Designing a nanobody against a cyanobacterial DUF393 protein

The surface this nanobody covers is a stretch of strand with helices and loops beside it, rich in polar and charged side chains. It belongs to a DUF393 domain-containing protein from Cyanophyceae. All structures and effects on binding here are computed estimates, untested by experiment.

Target sequence: MSYIVIYDGNCNLCVTLVQVLESIDKGELFEYIPMQDLEKLNQFGITAQDCEMGMILIDGNALECRWQGSDAAEEIGRLLPVGVINSLT

Starting nanobody: EVQLLESGGGLVQPGGSLRLSCAASGRTSNISKQAWFRQAPGKERELVSEIDSDGTINYADSVKGRFTISRDNSKNTLYLQMNSLKPEDTAVYYCNAELGYGRPFYVYWGQGTLVTVSS

This is the structural model for those sequences.
Amino acid sequence: MSYIVIYDGNCNLCVTLVQVLESIDKGELFEYIPMQDLEKLNQFGITAQDCEMGMILIDGNALECRWQGSDAAEEIGRLLPVGVINSLT
Amino acid sequence: EVQLLESGGGLVQPGGSLRLSCAASGRTSNISKQAWFRQAPGKERELVSEIDSDGTINYADSVKGRFTISRDNSKNTLYLQMNSLKPEDTAVYYCNAELGYGRPFYVYWGQGTLVTVSS
């Protein structure tokens, strides 16, 4: 089971956050897709305009189920191991 | 869950009209937004029109004045009246619904209905 994270690849802060998440997760829980990859966004029915409200998190086992912005960040935190969450706070 | 069933697509000549329908079934009481999207061959899917639960309506600039979104809450059906159709309106049209307002929210799509505008 995995989640899909859609982020702004032209936002330095967003890219840095994704790199940190990727180093922690090691590709086991999250797949990361920059919003600039329009072909992949179309596969999920997501436009670039949808991404204007922030990062999008999609449940890979229930593609209709989504979080965005701070809701996405909070859910990502819930999905990470407890020790990692404590280190980041 | 919500199921969306589109109908009304077809072949029409430039200047013609079509009305698309999208019947919603299932847990429809929590719908926060409904929309029509379209995807032309070789292009990205784009928003055509949307209507939120408060009745606020938005249209893409390319369709303003020609297309009208509406809904019939008694039938749980979303409509798109397309007038003065042009060849560039040729696309697969998708019905879309969002449920909830966050934490999480849910997005559902219909299977699409093809509209071809050609002489």

Numbering is sequential along each chain, with no antibody scheme. Substitutions are always in the nanobody, and each variant is compared with the working design, the best so far.

1. P104 in CDR3 rests against target C65, R66 and W67, so what does P104F do? The modelled interaction gets much weaker, and the starting design stays. The variant cannot be placed reliably on the target. Proline is compact and restrains the backbone, and phenylalanine probably lacks the shape for this spot.

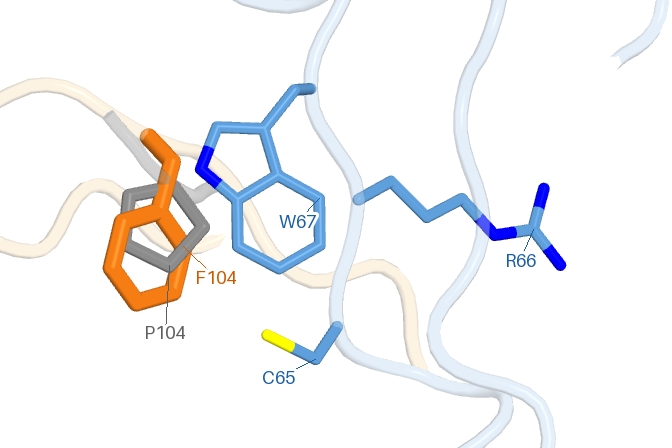
P104F laid onto the earlier pose by target C65, R66 and W67, with the old side chain gray, the new one orange and target residues blue. Only one of the repeated predictions is pictured each time, with dashes for its possible hydrogen bonds; the text goes by what most predictions agree on, which may be fewer bonds.

2. What about Y101S with F105Y in CDR3? Y101 has no lasting target contact, while F105 lies against target R66 and W67 and forms a backbone hydrogen bond with R66. The modelled interaction gets stronger, and this becomes the working design. Y105 keeps the same contacts and S101 gains none, so the contacts explain little, and neither substitution can be credited alone.

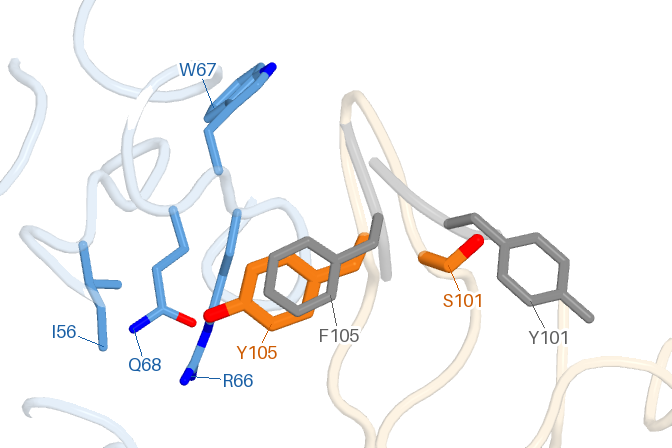
F105Y and Y101S, with target I56, R66, W67 and Q68.

3. R103 forms salt bridges with target D71 and E74, and P104 sits on target C65 to W67. How does R103Y with P104K fare? The modelled interaction weakens sharply, and both are dropped. No dependable binding arrangement emerges, perhaps because the charge pairing and the proline's restraint disappear together.

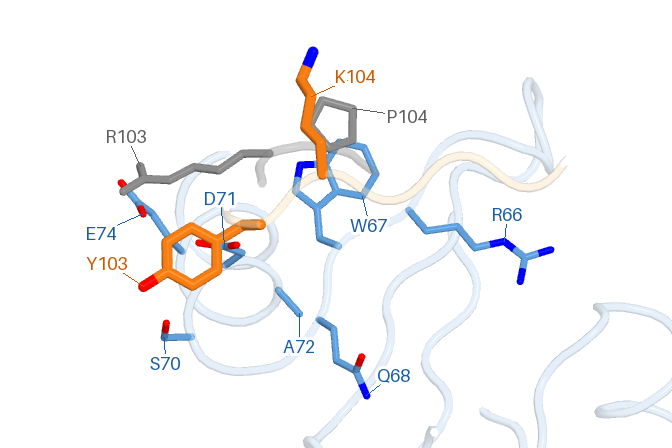
R103Y and P104K laid onto the earlier pose, with target R66 to Q68, S70 to A72 and E74.

4. Y105 covers target R66 and W67, and its neighbour Y106 touches target E64 and C65. What follows from Y105R with Y106L? A far weaker modelled interaction leaves the working design as it is. The nanobody's position becomes uncertain. Both flat rings are gone, and the new arginine may be repelled by target R66.

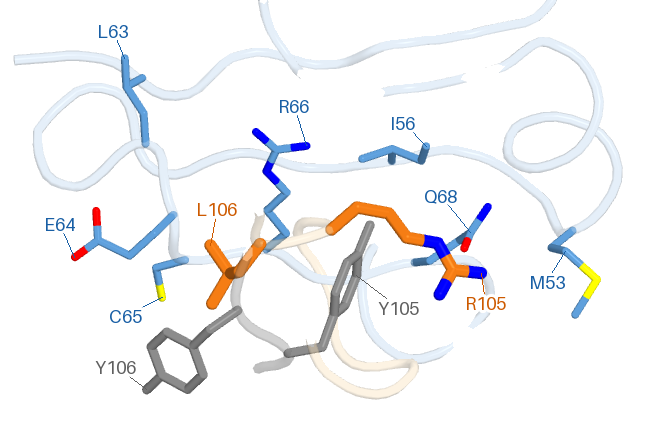
Y105R and Y106L laid onto the earlier pose, with target M53, I56, L63 to R66 and Q68.

5. And Y105Q with Y108H, which changes the ring on target R66 and W67 and the CDR3 ring touching target E64? The modelled interaction is much weaker, so the pair is discarded. No trustworthy placement is found. Glutamine avoids added charge but offers no aromatic face, a plausible cause, although Y108H may contribute.

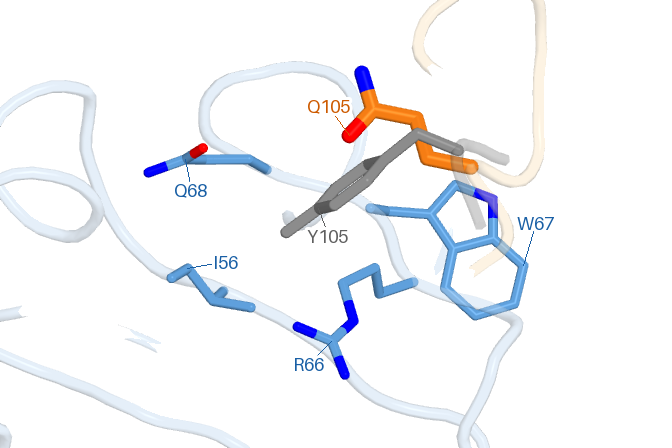
Y105Q, with target I56, R66, W67 and Q68.

6. G102 only grazes target D71, while R103 pairs with target D71 and E74. What happens with G102Q and R103H? The modelled interaction is about unchanged, and the working design stays. H103 touches D71 and hydrogen-bonds to it, and Q102 has no lasting contact. The salt bridges go, as does a backbone hydrogen bond from framework R45 to target N42. Apparently another hydrogen-bond donor can stand in for arginine, at least in this pairing.

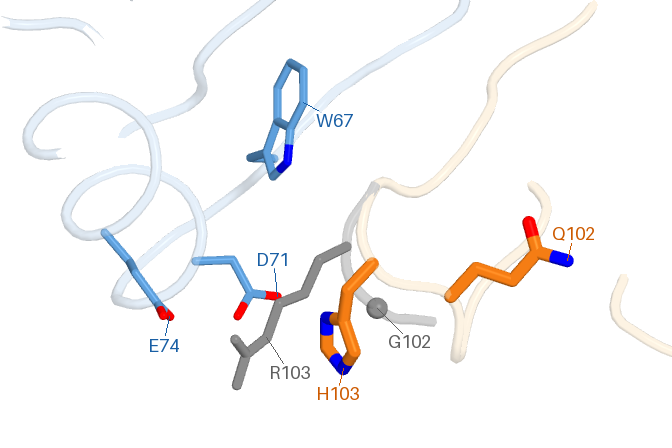
R103H and G102Q, with target W67, D71 and E74.

7. Q34 in CDR1 has no regular target contact, and D52 in CDR2 just brushes target Q49. What comes of Q34E with D52N? The modelled interaction strengthens, and both join the working design. N52 lies against Q49 and hydrogen-bonds to it, while E34 makes no regular contact. A neutral amide probably suits a site next to acidic target D50, though the two substitutions are not separated.

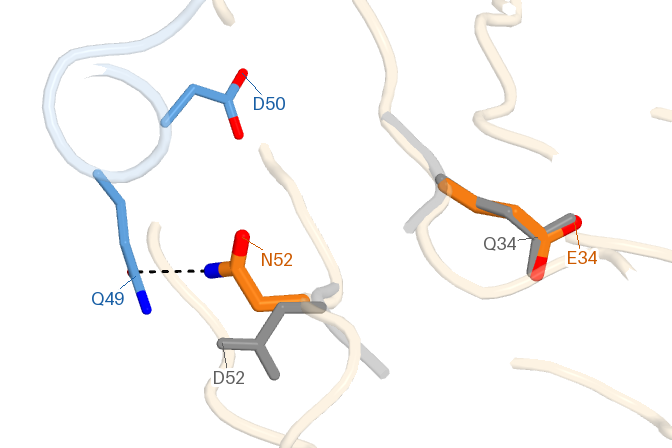
D52N and Q34E, with target Q49 and D50.

8. Suppose N52D alters that partner of target Q49, while G100P changes a CDR3 residue with no lasting contact? The modelled interaction gets weaker, and neither is kept. D52 holds the hydrogen bond but loses the close fit against Q49, and P100 gains no contact. The restored negative charge may be responsible, or proline may strain the loop.

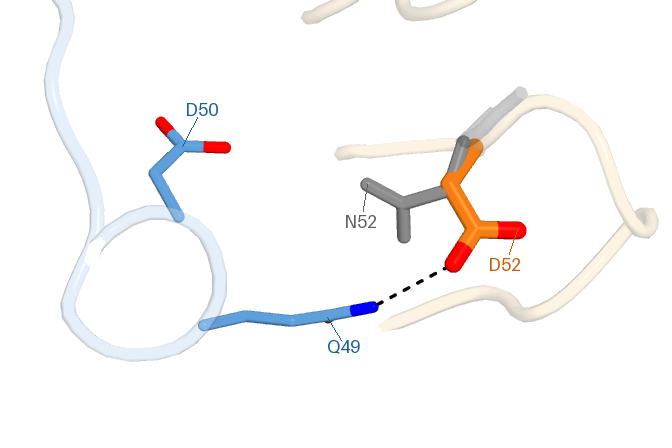
N52D, with target Q49 and D50.

9. With N52 bonded to target Q49 and P104 against target C65 to W67, what is the effect of N52Q and P104D? The modelled interaction falls off steeply, and the variant is set aside. Its docking is unreliable. Losing the proline is the likelier cause given the first variant, but the longer amide at 52 is not cleared.

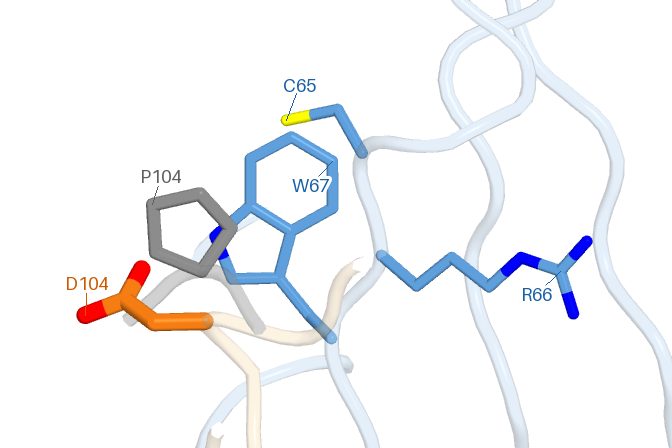
P104D laid onto the earlier pose, with target C65, R66 and W67.

10. What does P104F, at the contact with target C65 to W67, do in the present working design? The modelled interaction is weaker, so proline stays. The nanobody binds differently in the model, with F104 against target V18, Q19, E22 and Y32. This suggests that the ring fits the original site poorly, and that new contacts elsewhere do not make up for it.

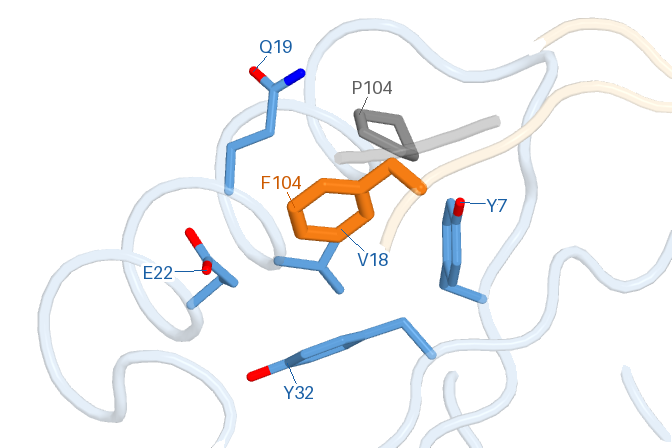
P104F, with the old binder laid onto the new pose, and target Y7, V18, Q19, E22 and Y32.

11. R103 pairs with target D71 and E74, and Y105 lies on target R66 and W67. How do R103K and Y105D work out? The modelled interaction becomes far weaker, and both are rejected. No credible complex results. Lysine preserves the positive charge, so suspicion falls mainly on the lost ring at 105.

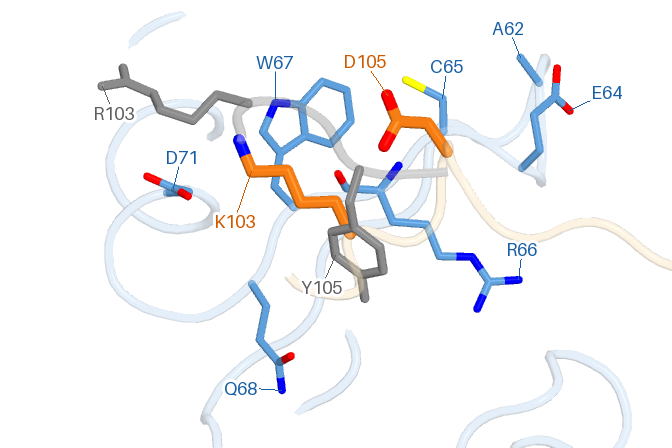
Y105D and R103K laid onto the earlier pose, with target A62, E64 to Q68 and D71.

12. N96, at the base of CDR3, lightly touches target G45. What does N96T change? The modelled interaction weakens, and asparagine is retained. T96 has no consistent target contact. So faint a loss explains little, though the branched side chain might disturb the loop's footing.

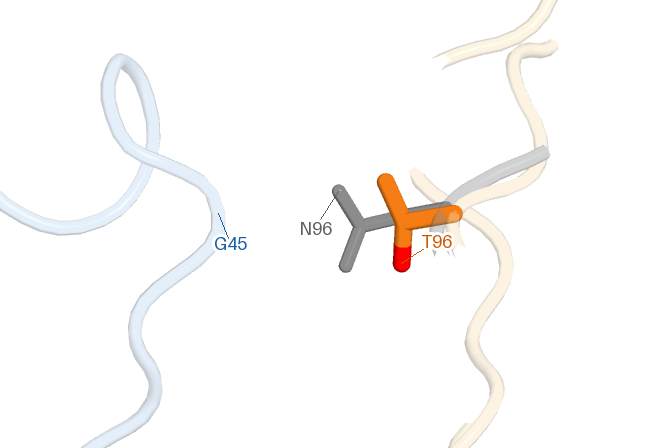
N96T, with target G45.

13. T56 in CDR2 skims target Q49, and G102 skims target D71. What if T56H and G102H come together? The result is a weaker modelled interaction, and the working design stands. Neither histidine holds a contact, and N52 loses its hydrogen bond to Q49. The added bulk may shift the loops.

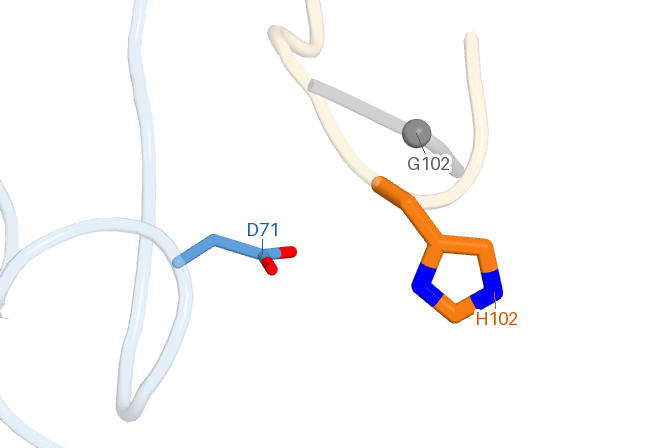
G102H, with target D71.

14. How does Y105W alone fare where tyrosine lies against target R66 and W67? The modelled interaction gets much weaker, and tyrosine stays. The variant finds no well-defined position. Since phenylalanine and tyrosine are both accommodated, the site seems to favor a single six-membered ring, with tryptophan probably too large.

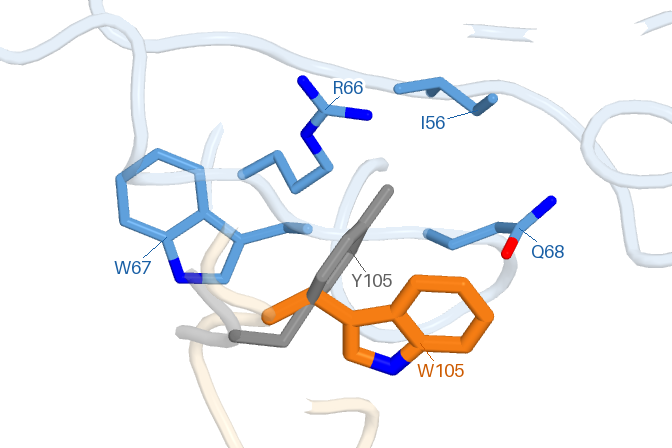
Y105W, with target I56, R66, W67 and Q68.

15. What of Y105E with Y106F, at the rings that meet target E64 to W67? The modelled interaction weakens greatly, and the pair is left behind. The complex is too uncertain to read. Y106F removes only a hydroxyl, so the likelier problem is glutamate at 105, even with positive target R66 nearby.

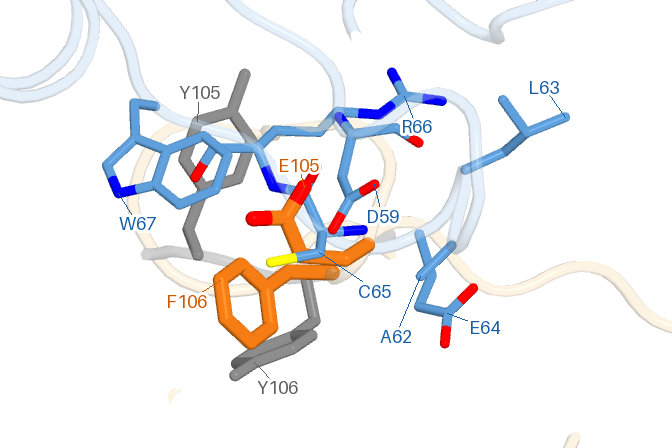
Y105E and Y106F laid onto the earlier pose, with target D59 and A62 to W67.

16. D54 in CDR2 grazes target Q49, and Y106 rests on target E64 and C65. Where do D54N and Y106R lead? They give a weaker modelled interaction and are not carried forward. R106 only brushes those residues, N54 has no lasting contact, and the bond from N52 to Q49 disappears. Arginine forms no salt bridge with E64, so the ring's broad surface may matter more than charge.

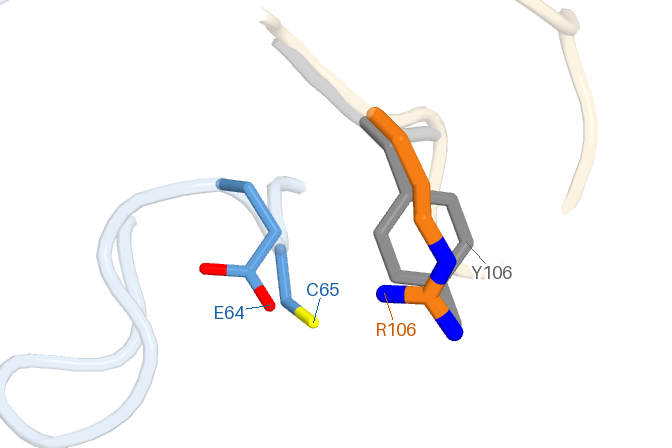
Y106R, with target E64 and C65.

17. G102 makes only glancing contact with target D71, so what does G102W do? The modelled interaction is far weaker, and glycine remains. No reliable placement survives. Glutamine was tolerated here alongside R103H, which suggests that tryptophan's bulk is the problem more than any strict need for glycine.

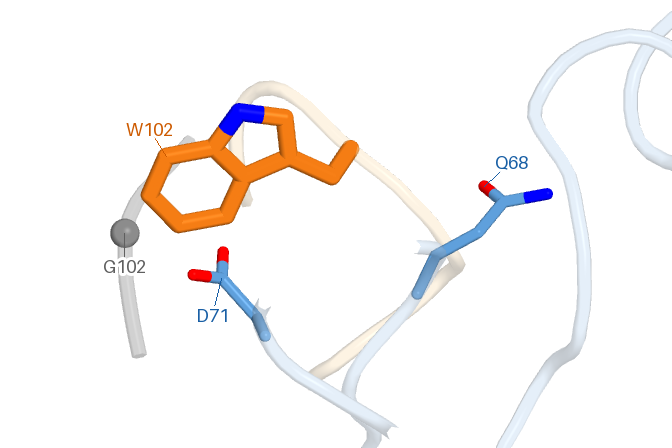
G102W laid onto the earlier pose, with target Q68 and D71.

18. E98 in CDR3 sits close to target D50, which is also negative. What does E98R bring? The modelled interaction gets stronger, and this becomes the working design. R98 hydrogen-bonds to target Q68, although framework E44 loses its contact with target E39, and R45 its backbone bond to target N42. Relieving the repulsion and adding a long hydrogen-bond donor probably outweigh those losses.

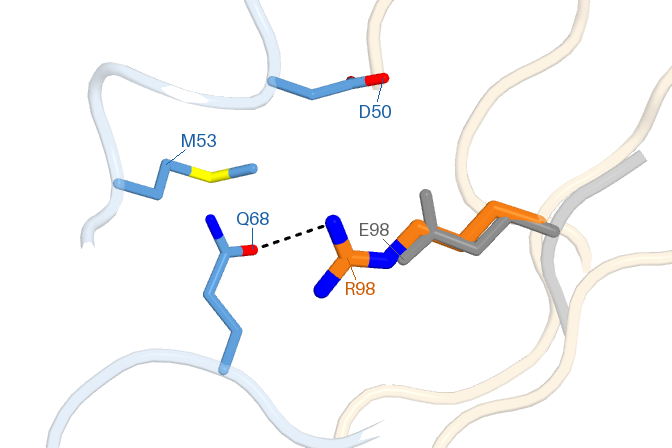
E98R, with target D50, M53 and Q68.

The best design overall carries Q34E, D52N, E98R, Y101S and F105Y. Its modelled interaction is far stronger than the starting one, and its interface is predicted with confidence.

Final nanobody: EVQLLESGGGLVQPGGSLRLSCAASGRTSNISKEAWFRQAPGKERELVSEINSDGTINYADSVKGRFTISRDNSKNTLYLQMNSLKPEDTAVYYCNARLGSGRPYYVYWGQGTLVTVSS

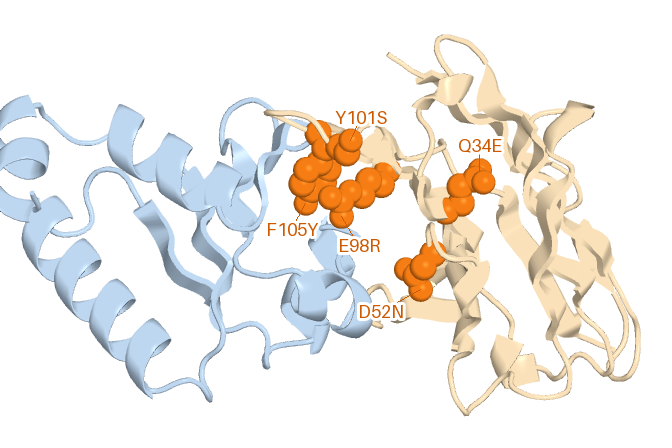
The final complex, with the target pale blue, the binder pale orange and side chains that differ from the start as orange spheres.

What does this target want from a binder? The predictions favor a CDR3 lying along target E64 to W67, with backbone hydrogen bonds from Y105 to R66 and from V107 to E64. They favor proline at 104 and tyrosine or phenylalanine at 105, with Y106 and Y108 retained against target E64. Position 103 suits a donor for target D71, with arginine also reaching E74, and arginine at 98 supplies a partner for target Q68.

Around target T47 to D50, the final model favors polar partners: K33 pairs with D50, E50 bonds to T47, N52 touches Q49, and N58 now provides the hydrogen bond to Q49. Framework F37 and W109 cover target G45. The predictions argue against an acid at 98, tryptophan at 102 or 105, threonine at 96 and replacing P104. Less firmly, since these came in pairs, they disfavor an acid at 52 and non-aromatic residues at 105 or 106.